# Reshaping a minibinder against a scytalone dehydratase-like protein

The starting design is a 66-residue minibinder that lays two helices and two strands against its target, a scytalone dehydratase-like domain-containing protein from Aspergillaceae.

Target sequence: MTGQPCIPEMESDAFISMMNSPDLIGDPLVHTQHLLGAVSYEYISENQTTAIHQIRAAHQRYSDDTLATVAHRSHCYGRIQHWYKRVGGTWKLAGLRPEMYWTEHDLSKIFPRRSVASRL

Starting binder: DLLEFLLRLLKKYAKKYSPDEDVEFDEDAVTTFAFMIQDAFGGRNVSVEIRFEDGKVTITIEKIEN

Residues belong to the binder unless marked as the target's. The first helix runs past target Met18 and Asp23. The second sets Phe33 against target Phe15, Met18, Met19 and Leu24. The strands form backbone hydrogen bonds with target Met10, Ala94 and Leu96.

All structures and binding outcomes here are computed, and none has been measured. Each trial applies its swaps to the best design so far, called the current lead.

## Trial 1: phenylalanine in place of Tyr17, aspartate in place of Pro19

In simulations, this variant is predicted to bind about as favorably as the starting design. Loop residue Tyr17 rests against target Asp13, which phenylalanine only grazes, as does either residue at position 19. This contact seems to contribute little, and neither swap is kept.

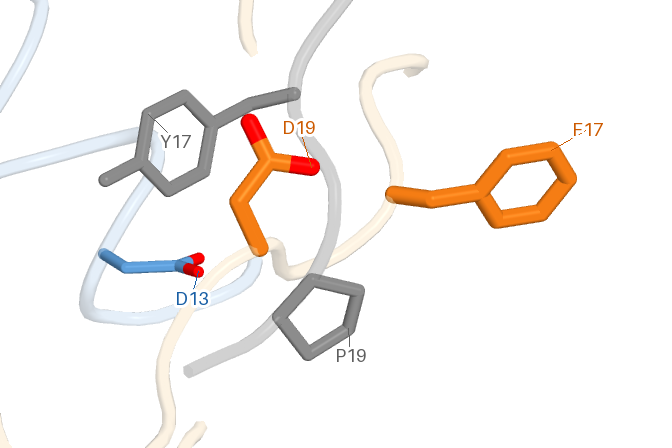
Phe17 and Asp19 replace tyrosine and proline near target Asp13, with old side chains overlaid in gray, new ones orange and the target blue. Only one of the repeated predictions is pictured each time, with dashes for its possible hydrogen bonds; the text counts only contacts that most of the models share.

## Trial 2: methionine in place of Glu49, tyrosine in place of Val57

With these swaps, the modeled complex weakens, so both are dropped. Methionine keeps the first strand's contacts with target Trp83 and Arg97. On the second strand, tyrosine retains valine's contacts and reaches target Ile16, while Phe52 loses target Phe15. Crowding by the larger ring is one possible cause.

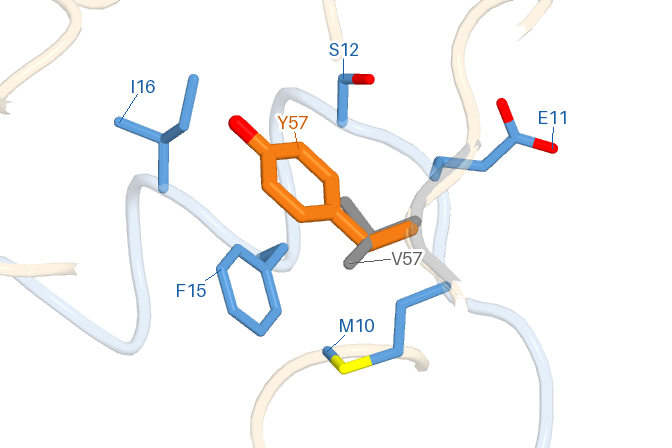
Tyrosine in place of Val57, near target Met10, Ser12, Phe15 and Ile16.

## Trial 3: valine in place of Phe41, lysine in place of Arg44

Predicted binding is roughly preserved, and the current lead stands. Valine gives up the second helix's contact with target Pro5, which appears dispensable. In the following loop, lysine reproduces arginine's packing and hydrogen bond to the backbone of target Tyr101.

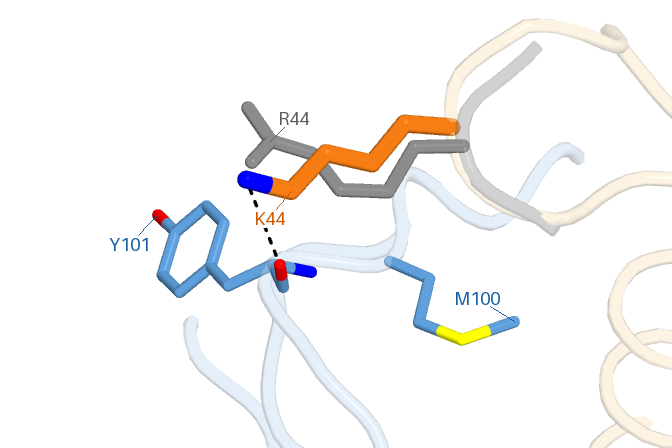
Lysine in place of Arg44, beside target Met100 and Tyr101.

## Trial 4: valine in place of Ala14, leucine in place of Phe41

This variant is expected to bind about as strongly as the current lead. Valine, on the first helix, meets target Met10 more fully than alanine, while position 41 trades target Pro5 for Met1. The added packing brings no evident benefit, and neither swap stays.

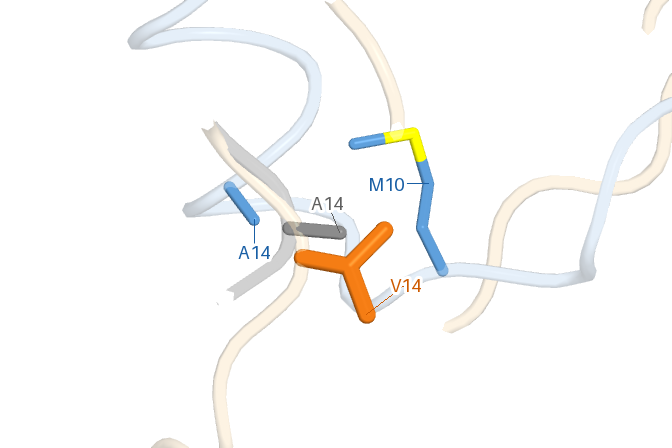
Valine in place of Ala14, near target Met10 and Ala14.

## Trial 5: tryptophan in place of Phe33, tyrosine in place of Arg44, aspartate in place of Glu53

After these swaps, predicted affinity is lower, and all are discarded. Tryptophan occupies phenylalanine's hydrophobic patch, perhaps too tightly. Tyrosine reaches target Trp102 but loses the hydrogen bond to target Tyr101. Either change could outweigh the new salt bridge from strand residue Asp53 to target Lys85.

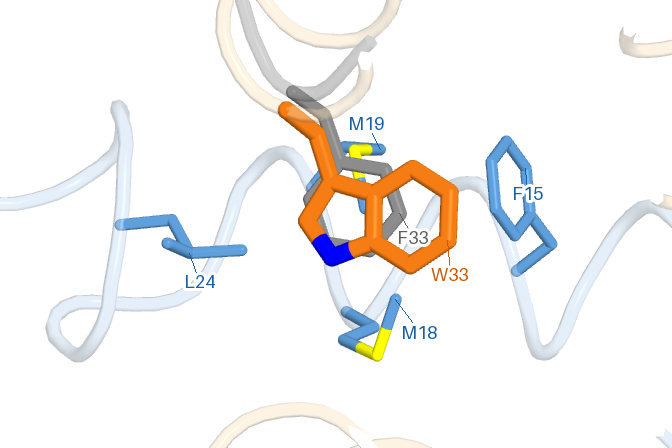
Tryptophan in place of Phe33, among target Phe15, Met18, Met19 and Leu24.

## Trial 6: lysine in place of Leu9, isoleucine in place of Leu10

In simulations, this variant is predicted to bind more favorably, and it becomes the current lead. On the first helix, Leu9 lies against target Met18, Leu24 and the acidic Asp23. Lysine plausibly suits this mixed surface better: its hydrocarbon stem can still cover target Met18 while its charged tip bonds to target Ser21 and Asp23. Ile10 keeps target Met18 and adds Met10, so either swap may help. The gain comes despite Lys12 and Tyr13 losing their bonds to the same polar patch.

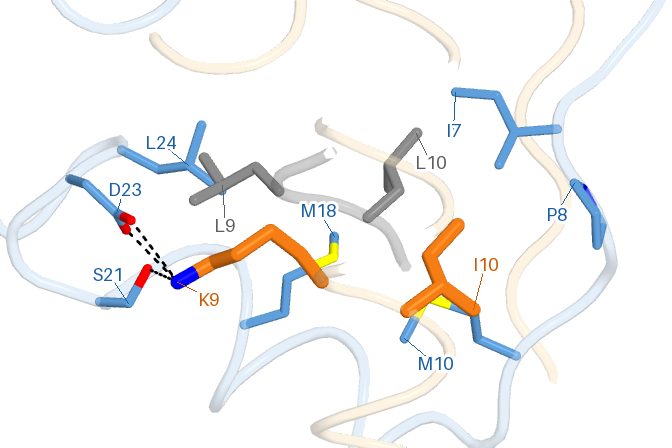
Lys9 and Ile10 replace leucines near target Met10, Met18, Ser21 and Asp23.

## Trial 7: alanine in place of Phe33, tyrosine in place of Arg44

Owing to this pair, the modeled complex weakens greatly, and the current lead stands. No reliable binding arrangement emerges, so new contacts cannot be described. Removing the ring that covers target Phe15, Met18, Met19 and Ile25 probably removes an anchor, although tyrosine may share responsibility.

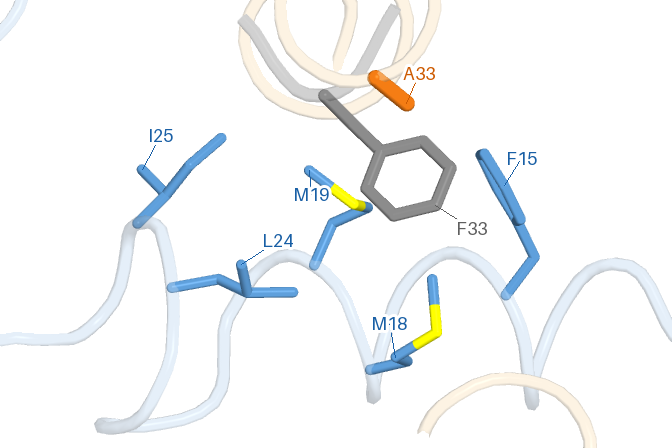
Alanine in place of Phe33, with target Phe15, Met18, Met19 and Ile25.

## Trial 8: tryptophan in place of Glu24, leucine in place of Asp28, tyrosine in place of Arg44

Predicted binding is sharply diminished, and nothing is kept. Tryptophan forfeits a loop salt bridge to target Lys92. Leucine, on the second helix, touches target Thr32 and His34 but cannot make aspartate's hydrogen bond to the histidine. Tyrosine moves its backbone bond from target Tyr101 to Thr103. Lost polar pairings may explain the decline, but Tyr44 remains a suspect too.

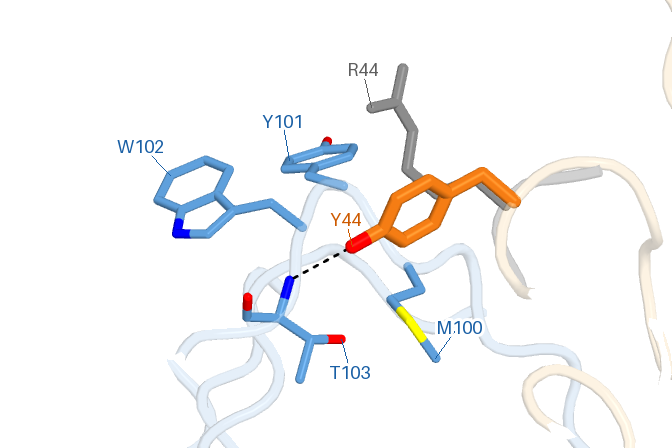
Tyrosine in place of Arg44, along target Met100 through Thr103.

## Trial 9: aspartate in place of Leu2, leucine in place of Val57, methionine in place of Ile61

This variant is expected to bind far less strongly than the current lead and is dropped. Position 2 has no lasting contact either way. On the second strand, Leu57 keeps its backbone bond but shifts its packing from target Ser12 to Met10, and Met61 reaches target Cys6. Together with trial 2, this suggests that compact, strand-favoring valine suits position 57, though the contacts do not fully explain so large a loss.

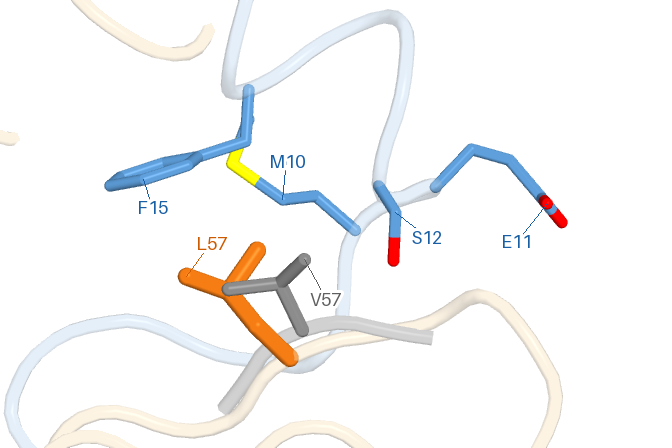
Leucine in place of Val57, near target Met10, Ser12 and Phe15.

## Trial 10: glutamate in place of Lys15, lysine in place of Arg44

After these swaps, computed affinity is about the same, and neither is adopted. Position 15 on the first helix stays clear of the target, which may explain why reversing its charge is tolerated. Lys44 loses arginine's hydrogen bond and only brushes target Met100 and Tyr101, apparently at little cost.

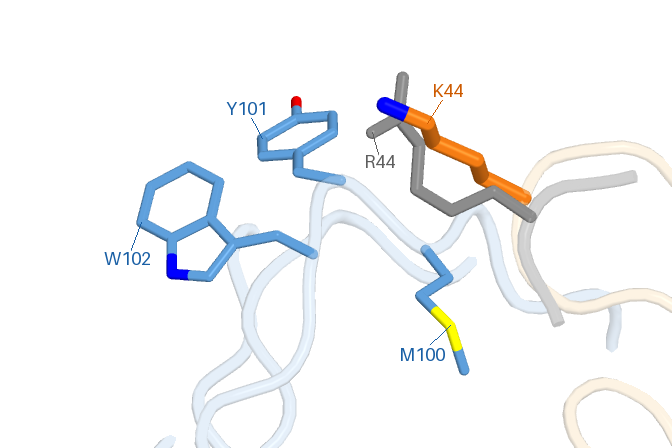
Lysine in place of Arg44, near target Met100, Tyr101 and Trp102.

## Trial 11: lysine in place of Arg44, leucine in place of Ile61

In simulations, this variant is predicted to bind about as favorably as the current lead, which stays. Lysine again loosens the loop's contact. Leucine settles against target Ile7, where isoleucine only skims target Gln4, Pro5 and Ile7. These effects may be small or may cancel.

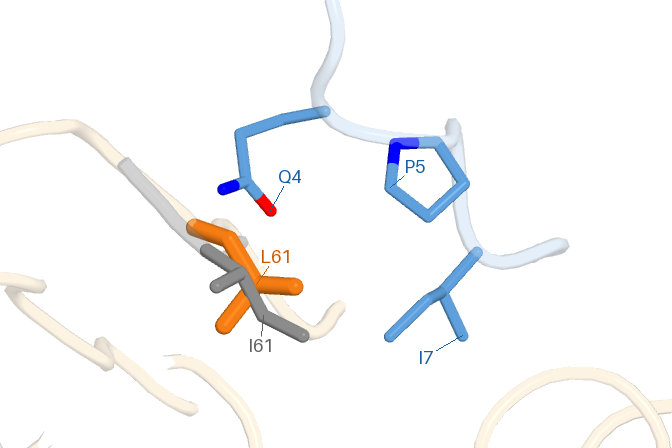
Leucine in place of Ile61, beside target Gln4, Pro5 and Ile7.

## Trial 12: tryptophan in place of both Ala29 and Met36, valine in place of Gly43

With these swaps, the modeled complex weakens, and all are rejected. On the second helix, Trp29 adds target Ile25 to its contact with target Met19, while Trp36 keeps target Leu24 and Phe111. Val43 meets target Met100, but neighboring Arg44 loses its hydrogen bond. The large rings may crowd the interface, or the loop may need glycine's flexibility.

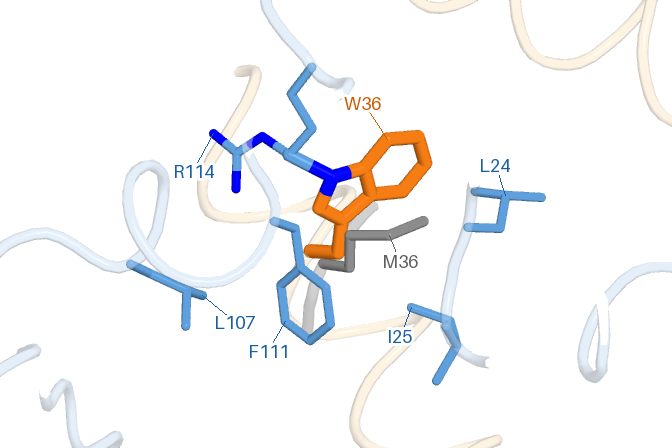
Tryptophan in place of Met36, near target Leu24, Leu107 and Phe111.

## Trial 13: methionine in place of Leu2, glutamine in place of Met36, threonine in place of Ser47

Predicted binding is enhanced, and all three swaps enter the current lead. Met2 now grazes target Leu24 and Arg113. Gln36 preserves packing against target Leu24 and Phe111 with a more polar tip, and Thr47, one methyl group larger than serine, firms up the first strand's contact with target Arg97. Elsewhere, Leu6 gains target Met18 and Phe33 gains target Leu24. Several small adjustments may be adding up.

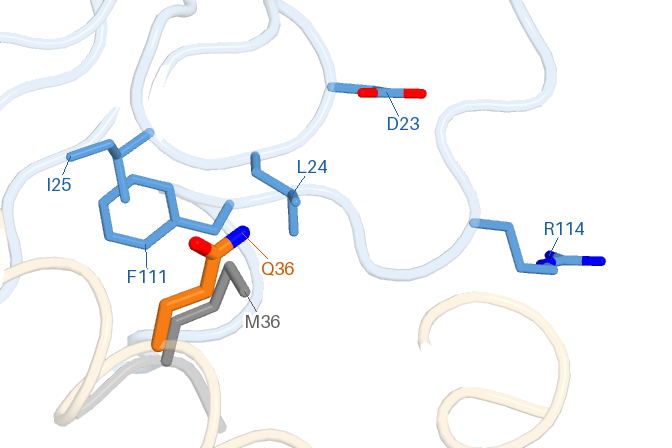
Glutamine in place of Met36, near target Leu24, Phe111 and Arg114.

## Trial 14: phenylalanine in place of Tyr13, valine in place of Ala40

This variant is expected to bind much less strongly and is set aside. Without its hydroxyl, the first helix's ring at position 13 keeps target Met18 but loses Ser17. Position 40, on the second helix, only brushes target Arg113 either way. The hydroxyl may matter, although tyrosine shows no hydrogen bond to the target in the current lead.

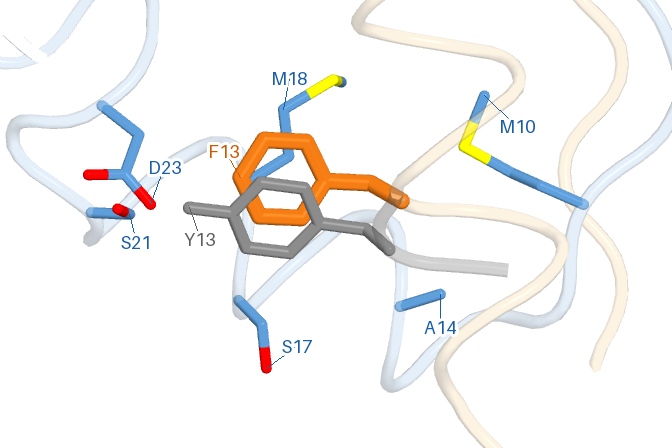
Phenylalanine in place of Tyr13, near target Ser17, Met18 and Ser21.

## Trial 15: phenylalanine in place of Tyr13, leucine in place of Phe25

After these swaps, predicted affinity is far lower, so neither stays. Phe13 retains both target Ser17 and Met18 this time. In the loop, leucine gives up Phe25's close fit against target Ser12 and Ile16. That could be costly, but a second large decline involving Phe13 also suggests a preference for tyrosine that the contacts leave unexplained.

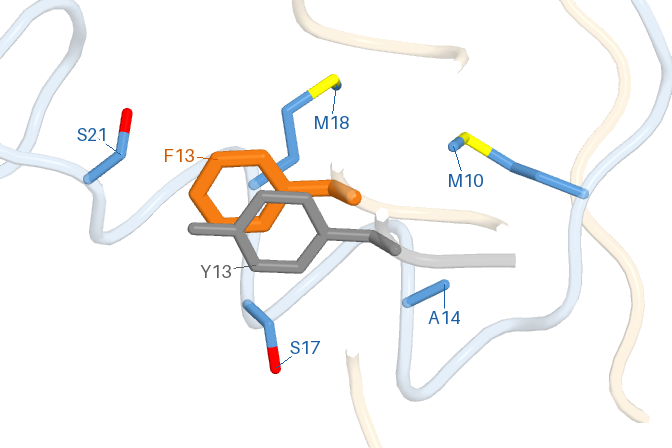
Phenylalanine in place of Tyr13, beside target Ala14, Ser17 and Met18.

## Trial 16: lysine in place of Phe5, asparagine in place of Lys16, lysine in place of Arg44

In simulations, this variant is predicted to bind less favorably, and it is discarded. On the first helix, Lys5 abandons phenylalanine's contacts with target Asp23 and Leu24, and Asn16 loses a faint touch on target Ser17. Lys44 loosens as before, and the whole binder shifts. Since Lys44 is tolerated elsewhere, the missing ring is the likeliest cause.

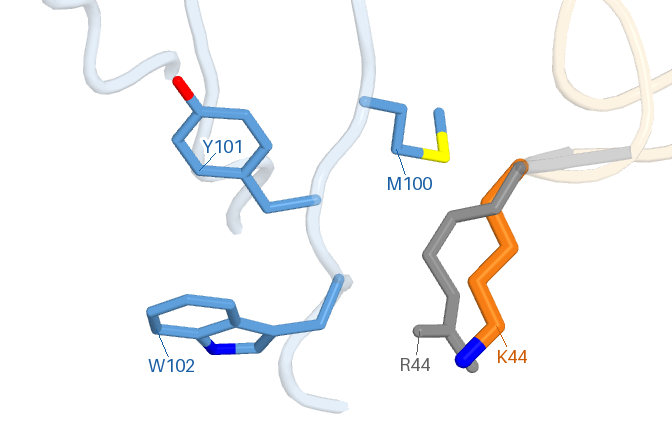
Lysine in place of Arg44, alongside target Met100, Tyr101 and Trp102.

## Trial 17: serine in place of Tyr17, glutamate in place of Phe35

Owing to this pair, the modeled complex strengthens, giving a new current lead. On the second helix, Phe35 touches target Ile55, Ala57, Cys76, Pro98 and Met100. Glutamate exchanges that broad packing for hydrogen bonds to target His34 and His59, both suitable donors for a carboxylate. Position 17 only grazes target Asp13 before and after, so glutamate seems the likelier contributor, though it is not tested alone.

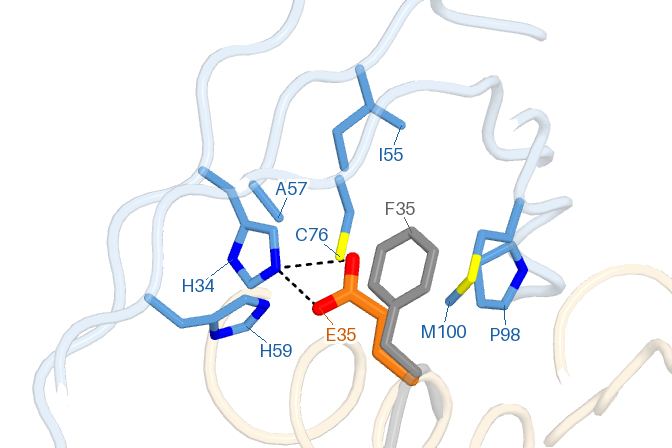
Glutamate in place of Phe35, among target His34, Ile55, His59 and Pro98.

## Trial 18: alanine in place of Val30, leucine in place of Ile61

Predicted binding is greatly diminished, and the current lead stands. Val30, on the second helix, meets target Met19 and Leu96, whereas alanine contacts target Phe15 instead. Leu61 keeps target Ile7 but loses Pro5. Because an earlier lead tolerates Leu61 in trial 11, an underfilled hydrophobic space at position 30 is the more plausible explanation.

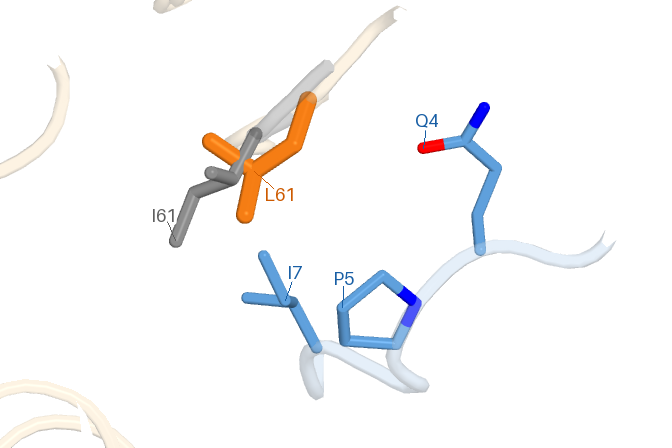
Leucine in place of Ile61, near target Gln4, Pro5 and Ile7.

## Trial 19: lysine in place of Leu7, asparagine in place of Glu49

This variant is expected to bind about as strongly as the current lead and is not adopted. Lysine maintains the first helix's contact with target Pro8, presumably through its hydrocarbon stem. Asparagine still touches target Arg97 but loses both the salt bridge to it and the contact with target Trp83, so neither appears essential.

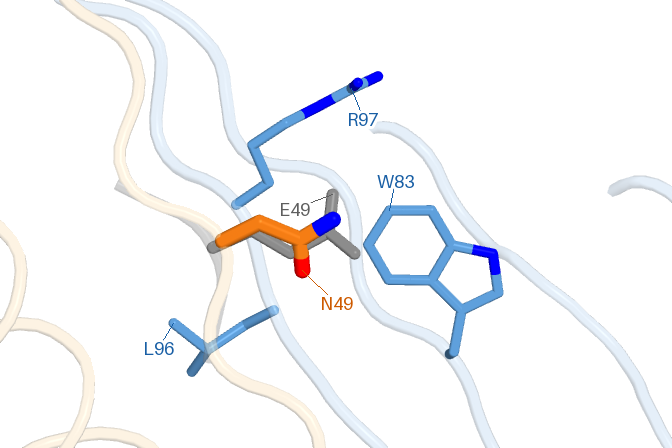
Asparagine in place of Glu49, beside target Trp83, Leu96 and Arg97.

## The resulting design

The best design comes from trial 17 and is predicted to bind far better than the start. It carries Met2, Lys9, Ile10, Ser17, Glu35, Gln36 and Thr47.

Final binder: DMLEFLLRKIKKYAKKSSPDEDVEFDEDAVTTFAEQIQDAFGGRNVTVEIRFEDGKVTITIEKIEN

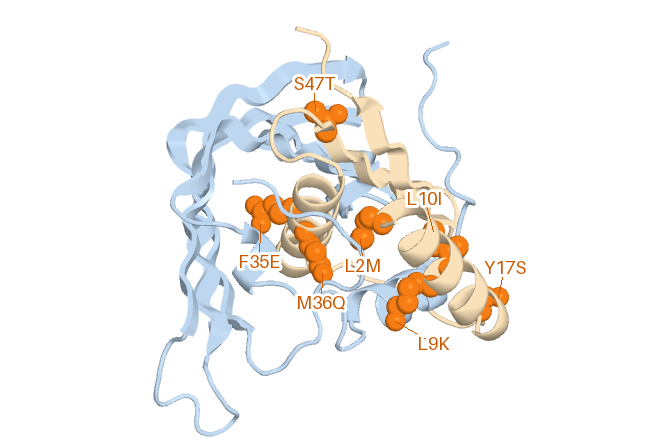
The final complex, with the target pale blue, the binder pale orange and changed side chains as orange spheres.

## What this target wants from a binder

The predictions favor closely fitted hydrophobic packing alongside matched polar groups, although the grouped swaps make each positional preference an inference. Phenylalanine at 33 and valine at 30 cover the patch around target Phe15, Met19 and Leu96. Compact valine at 57 suits the strand bonded to target Met10, while aromatic Phe5, Tyr13 and Phe25 line the target from Ser12 to Leu24.

Among polar groups, the models favor lysine at 9 for target Ser21 and Asp23, with isoleucine beside it at 10. They also favor carboxylates at 28 and 35 for the target's histidines, glutamate at 24 for target Lys92, and modestly sized glutamine at 36 and threonine at 47.

Positions 15, 17, 19 and 41 appear permissive, and 44 accepts arginine or lysine. The predictions discourage tyrosine at 44, phenylalanine at 13, alanine at 30 or 33, and extra bulk at 29, 33, 36 or 57, where a larger side chain can keep or add contacts without improving predicted binding.